# Replacing side chains in a minibinder for uracil-DNA glycosylase 1

The target is uracil-DNA glycosylase 1: MAPRPLNEIVEAGWAKALEPVAGQITSMGEFLRAEIAAGRTYLPAGANVLRAFQQPFDDVRVLIVGQDPYPTPGHAVGLSFSVAPEVRPLPGSLVNIFRELNTDLNLPQPANGDLTPWTRQGVLLLNRALTTAPRKPAAHRGKGWEEVTEQAIRALAARGKPMVSILWGRDARNLRPLLGDLPALESAHPSPMSADRGFFGSRPFSRANDLLMRLGGQPVDWRLP

The starting minibinder is: DDDDDDDDDEEVNVELIEKLPVDELVEEIVFRGNDKLTELVQELVDKLEKKEDTTKILEEIKKYIKDKKKYSKNKAKILLKMVEVIKEKLQ

A model of the two together, with the target as the first chain:
């Protein structure tokens, strides 16, 4: 299938912002088709690969960076950390995120792991690599997605609009130079093996709102149903 | 290596490792390891699920992890425990 113009597959602001890497997006489509032809599959489902870019570029107020899609079949939905509402048990990192949501903002445990309402609040849930192989964590790291997501982050930083980035873990901290003068909240990763070492008590949700308001932007309503 | 500081004072939390599903254990190994270790562990998981002999791949993984040029003592202990638990859960 021939590649479609970006403005037919992502939100209009993103189509403009990602124009410098349109060729790389096409190359990643070719890579994925080659994987299918070789008898391998990928995650998330093809319709969700660019899902993070379906929300308005100009409305992004918080950037949360994940590294790779969940490798467990049925988990990855194209938004970092999010899962479909029927997924049980929740991935361990998401359990810890919800624990911190409760202690930070006194919000109840959400009914499920679907983080889509955050995207309607201008939270961009962006993985650095947008695909992986089933049961093979990070299988597509270094395959070319990072050029695309680096451009996405550079374009956000260049808007001249209030934005706060939430950077969990060492790999996410390496993105700091792309953000210029925009504030970033750094802490340990919410994974089960690292959350006790600085994620719990980091209060990323309230602190992001404090920083947004200091920048003259609108706070996020972090509630989930 | 510049990344050793994060792992050097990490204690082995056996109870937590034993509770994690296999896919999350593999993710934790990917976070702490490198591409070669990731490849070896993925081969181990594939062989375990197919009920194939894993003796050679397990020896290779243990030798790789125990190479002092690659991993500190604490990181090696954590990685070896995760591999042991993956084997136990998939046998």
């Amino acid at each position: 299938m021939a590649p479609r113009p970006l403005n037919e597959i992502v939100e209009a602001g993103w189509a403009k912002a990602l124009e410098p890497v349109a060729g790389q997006i096409t190359s990643m489509g070719e890579f994925l088709r080659a994987e299918i032809a070789a008898g391998r599959t990928y995650l998330p489902a093809g319709a969700n690969v660019l899902r993070a870019f379906q929300q308005p570029f100009d409305d992004v107020r918080v950037l949360i960076v994940g590294q790779d899609p969940y490798p467990t079949p049925g988990h990855a939905v194209g938004l970092s950390f999010s899962v479909a509402p029927e997924v049980r048990p929740l991935p361990g990192s998401l359990v810890n995120i919800f624990r911190e949501l409760n202690t930070d903002l006194n919000l109840p445990q959400p009914a499920n792991g679907d983080l889509t309402p955050w995207t309607r609040q201008g939270v961009l849930l962006l993985n650095r690599a947008l695909t992986t192989a089933p049961r093979k964590p990070a299988a597509h790291r270094g395959k070319g997605w990072e050029e695309v997501t680096e451009q996405a982050i550079r374009a956000l930083a260049a808007r001249g609009k209030p934005m706060v980035s939430i950077l969990w873990g060492r790999d996410a901290r390496n993105l700091r130079p792309l953000l210029g003068d925009l504030p970033a909240l750094e802490s340990a990763h919410p994974s089960p093996m690292s959350a006790d070492r600085g994620f719990f008590g980091s209060r990323p949700f309230s602190r992001a709102n404090d920083l947004l308001m200091r920048l003259g932007g609108q706070p996020v309503d972090w509630r989930l149903p | 290596d510049d990344d050793d500081d994060d792992d050097d004072d990490e204690e082995v939390n056996v109870e937590l490792i034993e509770k994690l599903p296999v896919d999350e254990l593999v993710e934790e190994i990917v976070f702490r390891g490198n591409d070669k270790l990731t490849e070896l562990v993925q081969e181990l998981v594939d062989k375990l699920e197919k009920k194939e002999d894993t003796t050679k791949i397990l020896e290779e993984i243990k030798k790789y992890i125990k190479d002092k040029k690659k991993y500190s003592k604490n990181k090696a202990k954590i990685l070896l425990k995760m591999v042991e638990v993956i084997k136990e859960k998939l046998q």

All structures and effects on binding described here are predicted by a model, not measured in a laboratory.

Problem: In the starting binder, the initial baseline, Asp9 grazes target Arg197 and Glu49 forms a salt bridge with target Arg135. What do D9G and E49K do?

Solution: Predicted binding is much weaker, and the binder cannot be placed reliably. Lysine puts a positive charge where an acid paired with Arg135, a likely cost, though the glycine may contribute.

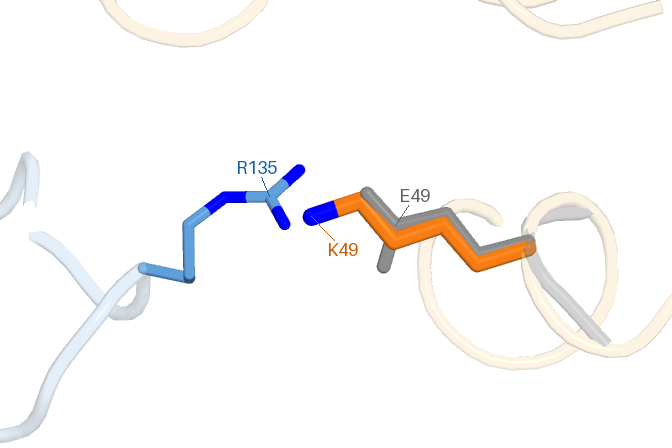
E49K overlaid on the earlier pose, with the old side chain gray, the new one orange and target Arg135 blue. Each close-up shows one of several predicted models, with close polar atoms joined by dashes; only those that persist from model to model count as bonds in the text.

Problem: Binder Ile17 rests against target Met193, and binder Glu24 hydrogen-bonds to the backbone of target Gly92. How do I17H and E24F fare?

Solution: The design ranks far worse, with no dependable binding arrangement. Histidine may be too polar for the methionine, and phenylalanine cannot supply the hydrogen bond.

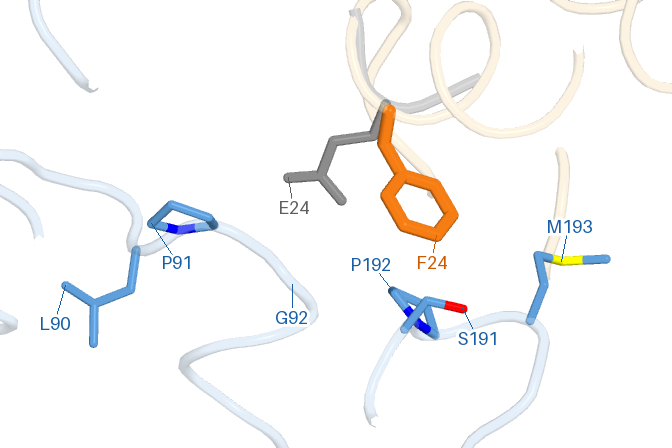
E24F overlaid on the earlier pose, near target Pro91, Gly92 and Pro192.

Problem: Binder Glu28 hydrogen-bonds to target Ser191 and touches Met193, while binder Gln42 lies against target Lys136. What happens with E28W and Q42F?

Solution: Predicted affinity is higher, and this design becomes the baseline. Trp28 keeps only the Met193 contact, while Phe42 reaches target Lys136 and Pro137. Binder Phe31 gains contacts with target Gln67 and Ala138, although binder Glu27 nears the like-charged target Asp68. Added packing may explain the gain, but neither replacement can be credited alone.

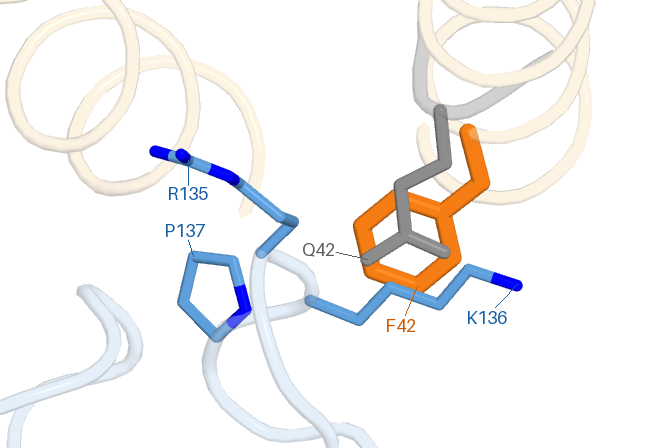
Q42F beside target Arg135, Lys136 and Pro137.

Problem: Binder Asp4 brushes target Arg170, while binder Asp23 makes a hydrogen bond to target Thr72 and a salt bridge with Arg135. What follows from D4Q and D23Q?

Solution: The pair is computed to be highly unfavorable. Gln4 has no lasting contact, and Gln23 touches target Pro71 and Arg135 without either polar bond. Binder Leu16 also leaves target Pro192 and Met193, while binder Glu24 meets Pro192. Losing the bonds of Asp23 is a plausible cause.

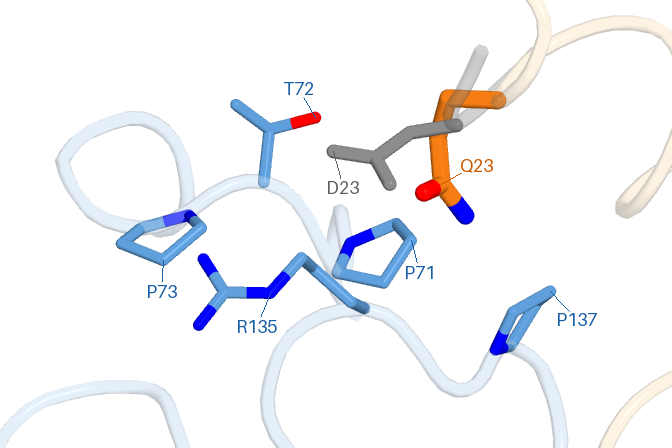
D23Q with target Pro71, Thr72 and Arg135.

Problem: Binder Glu10 skims target Arg197, and binder Phe31 sits against target Gln67 and Ala138. Do E10G and F31H change anything?

Solution: Predicted binding is about the same, so the baseline stays. Gly10 makes no consistent contact, while His31 touches Gln67 and hydrogen-bonds to it and to target Asp68. These bonds may offset the lost packing.

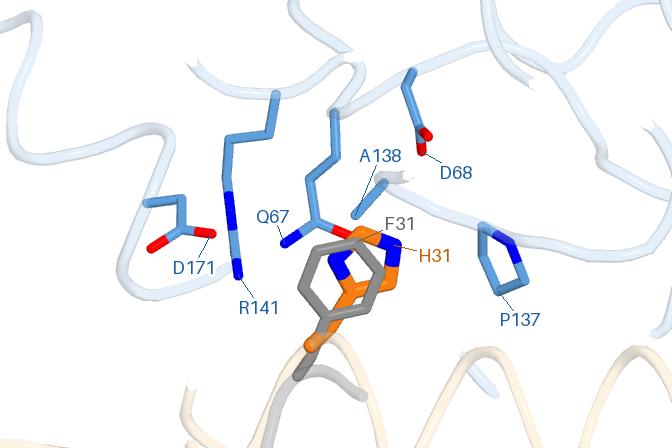
F31H with target Gln67, Asp68 and Ala138.

Problem: Binder Glu49 pairs with target Arg135, and binder Met82 leans on target Met193. What is the effect of E49R and M82V?

Solution: Together they are predicted to weaken binding greatly. Arg49 still touches Arg135, but repulsion probably replaces attraction. The shorter Val82 loses Met193, as does binder Leu16, so packing may play a part too.

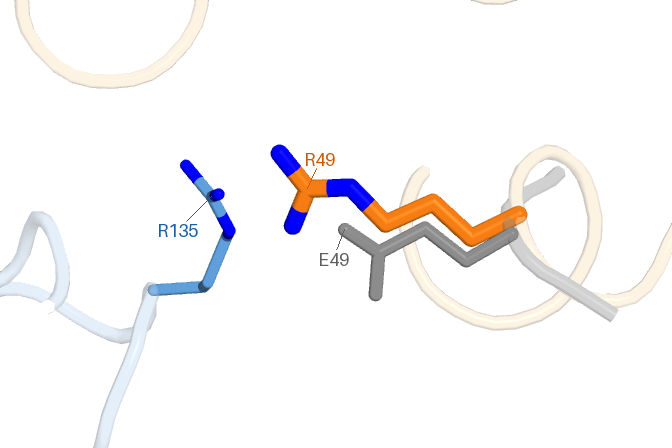
E49R beside target Arg135.

Problem: Binder Glu24 bonds to the target's Gly92 backbone, and binder Glu49 to the target's Arg135. How does a design with E24K and E49Y compare?

Solution: It ranks far worse, and its position on the target is uncertain. Lysine cannot accept a hydrogen bond as glutamate does, and tyrosine has no negative charge to offer arginine. Either loss could be responsible.

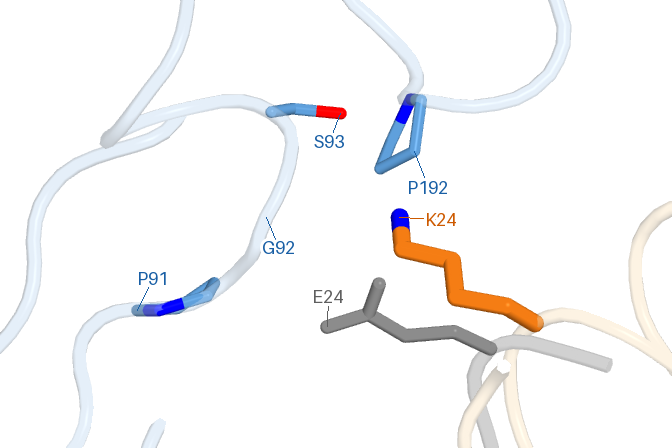
E24K near target Pro91, Gly92, Ser93 and Pro192.

Problem: Binder Ile17 contacts target Met193, and binder Asp46 forms a salt bridge with target Lys136. What do I17L and D46Y bring?

Solution: Predicted affinity is lower. Leu17 retains the Met193 contact, though binder Leu16 loses it, and Tyr46 finds no stable partner. The missing salt bridge seems the likeliest explanation.

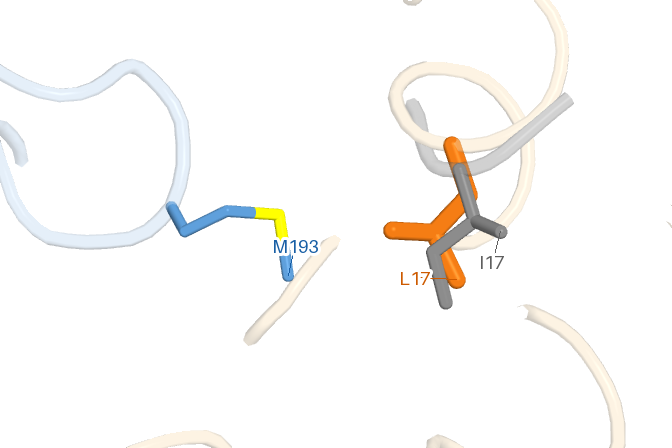
I17L beside target Met193.

Problem: Binder Asp4 only grazes target Arg170, while binder Leu16 nestles against target Pro192 and Met193. Where do D4S and L16M leave the design?

Solution: It ranks worse than the baseline. Ser4 has no persistent contact, and Met16 touches only Pro192. Less negative charge near Arg170 or a more flexible side chain at 16 could matter, but these small contact changes do not settle it.

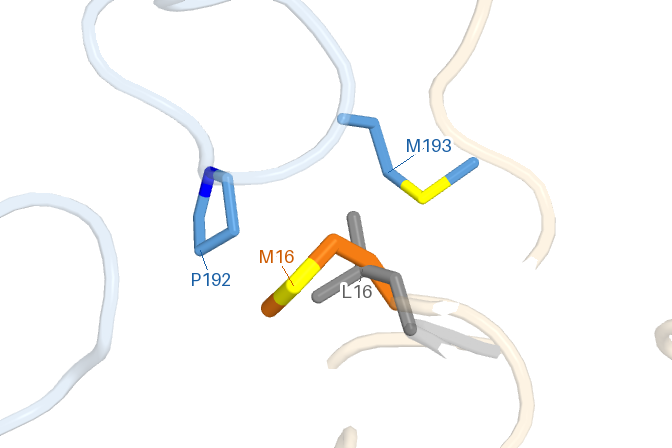
L16M with target Pro192 and Met193.

Problem: Binder Val30 sits on target Pro137, and binder Asp4 is at the edge of target Arg170. What comes of D4I with V30F?

Solution: Predicted binding is far weaker, and no reliable complex emerges. A phenyl ring may be too large for the space valine fills, although the removal of an acid clouds that reading.

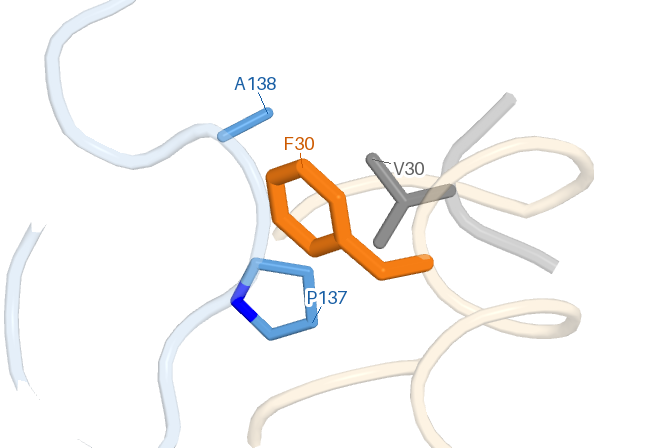
V30F near target Pro137 and Ala138.

Problem: D4Y and L16W put aromatic rings where binder Asp4 brushes target Arg170 and binder Leu16 meets target Pro192 and Met193. How does the prediction respond?

Solution: The combination is computed to be strongly unfavorable. The model settles on no trustworthy arrangement, so there are no contacts to explain why. Added bulk and lost charge are both candidates.

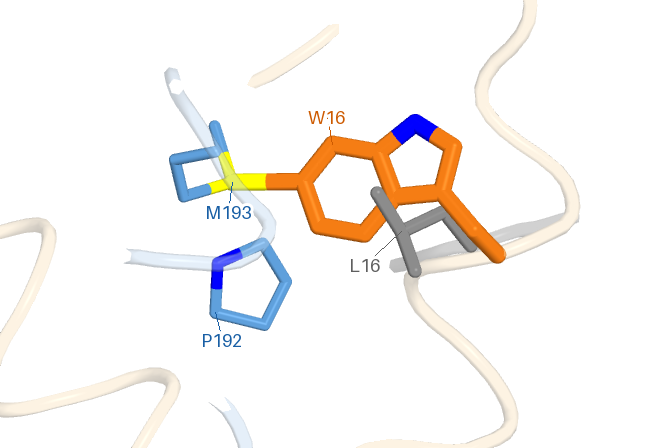
L16W near target Pro192 and Met193.

Problem: Binder Asp23 bonds to target Thr72 and Arg135, and its neighbor Glu24 to the backbone of target Gly92. What about D23G with E24D?

Solution: Predicted affinity is much lower, with the binder's placement unresolved. Glycine removes the bonding side chain and may loosen the helix, while aspartate may be too short to reach Gly92.

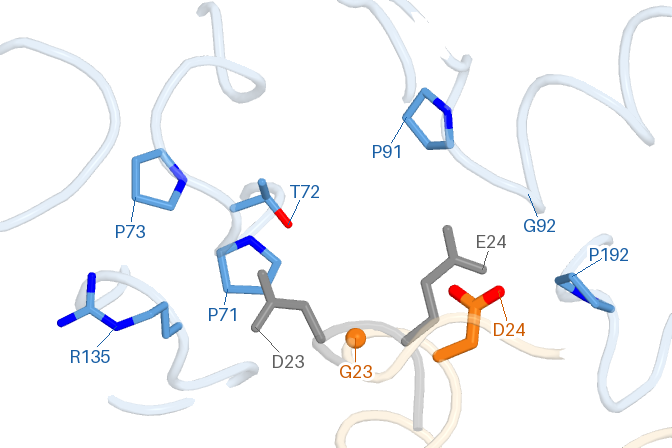
D23G and E24D with target Thr72, Gly92 and Arg135.

Problem: Binder Lys66 has no regular contact with the target, and binder Met82 touches target Met193. How do K66E and M82L rank?

Solution: They rank about level with the baseline and are not kept. Neither new residue engages the target steadily. Binder Leu16 loses Met193, and binder Glu27 moves away from target Asp68. These two Met193 contacts may be dispensable, or reduced repulsion may compensate for them.

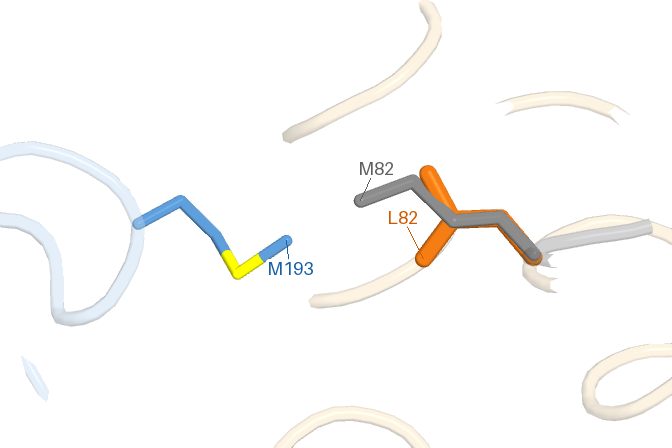
M82L near target Met193.

Problem: Leu20, in a binder loop, lies against target Pro192 and Met193, and binder Phe31 against target Gln67 and Ala138. What results from L20I and F31Q?

Solution: The pair is predicted to weaken binding sharply, leaving no well-defined complex. Isoleucine branches closer to the backbone and may fit the loop poorly. Position 31 may also prefer a ring, since histidine is tolerated there.

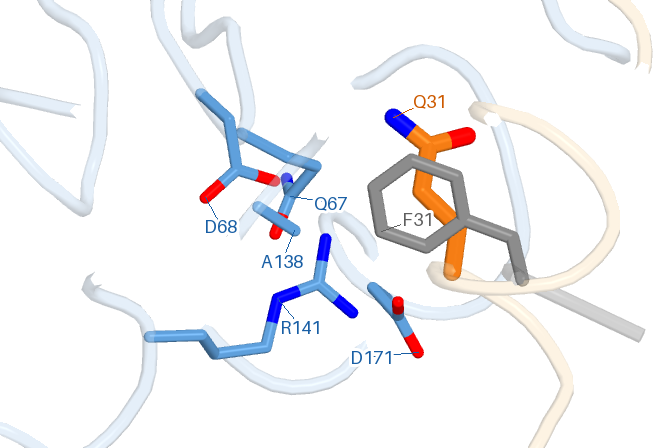
F31Q with target Gln67, Asp68 and Ala138.

Problem: Binder Trp28 rests on target Met193, and binder Phe42 on target Lys136 and Pro137. What do W28E and F42H do?

Solution: Predicted binding is much stronger, making this the new baseline. The restored Glu28 touches Met193 and hydrogen-bonds to its backbone and to target Ser191. His42 contacts target Lys136 and Ala139 and hydrogen-bonds to the Pro137 backbone. Binder Glu27 leaves target Asp68 and meets Pro71, binder Val30 gains target Ala138, and binder Phe31 shifts to target His189. Both replaced positions seem to favor side chains that combine packing with hydrogen bonding.

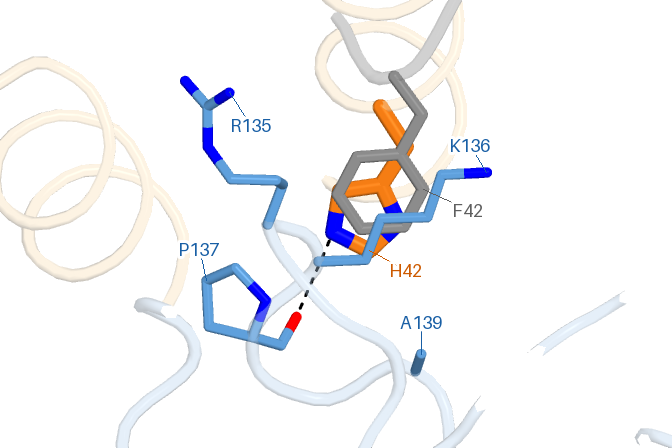
F42H with target Lys136, Pro137 and Ala139.

Problem: Binder Asp3 lightly touches target Arg170, and binder Leu16 covers target Pro192 and Met193. How do D3W and L16W fare?

Solution: The design ranks worse and is set aside. Both tryptophans contact Met193, and Trp16 keeps Pro192, but binder Ile17 and Leu20 lose Met193 and binder Glu10 stops packing against target Arg197. The large rings probably displace their neighbors, at a cost that new contacts from binder Glu24 and Phe31 do not repay.

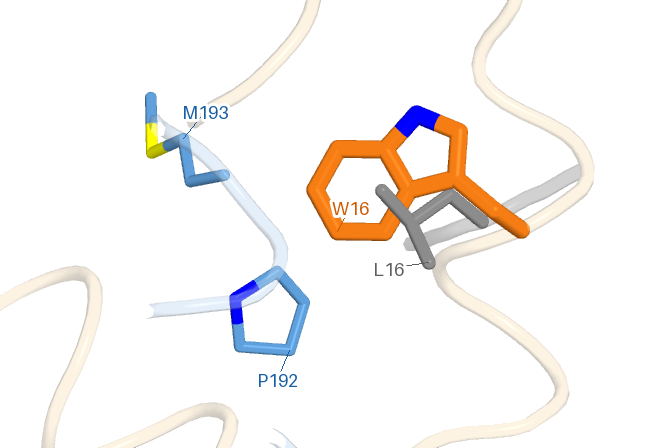
L16W beside target Pro192 and Met193.

The best design overall is the baseline with Glu28 and His42: DDDDDDDDDEEVNVELIEKLPVDELVEEIVFRGNDKLTELVHELVDKLEKKEDTTKILEEIKKYIKDKKKYSKNKAKILLKMVEVIKEKLQ

Its interface is predicted with confidence, and it ranks far better than the start. Because position 28 returns to glutamate, the only net replacement is Q42H, which therefore accounts for the predicted gain over the starting binder.

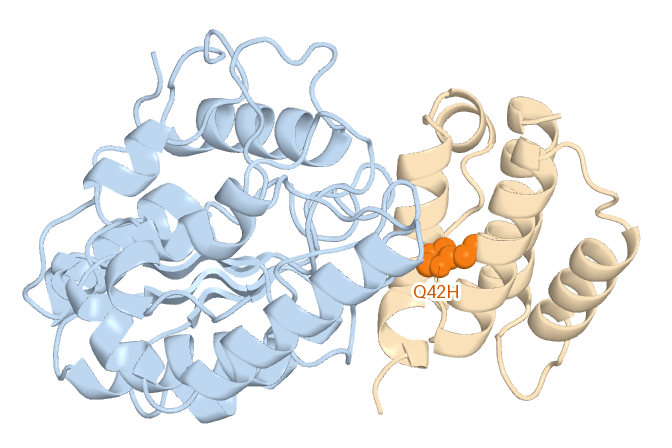
The final complex, with the target pale blue, the binder pale orange and the side chain changed by Q42H as orange spheres.

The predictions favor a binder that meets this target's positive charges with acids: Asp23 and Glu49 for target Arg135, and Asp46 for target Lys136. Binder Asp6, Glu10 and Asp35 add salt bridges to target Arg173, Arg197 and Arg141, respectively, though Glu10 appears replaceable. Hydrogen bonds to the target's backbone come from binder Glu24, Glu28 and His42, and histidine at 42 is the best-supported choice, since the other lessons rest on paired replacements.

For packing, the predictions favor moderate-sized aliphatic side chains: binder Leu16, Ile17 and Leu20 around the target's Pro192 and Met193, and binder Val30 on target Pro137, with a ring next door at 31. They argue against bulky aromatics at binder positions 16 and 30, positive charge at 24 or 49, and giving up the acids that face target Arg135 and Lys136.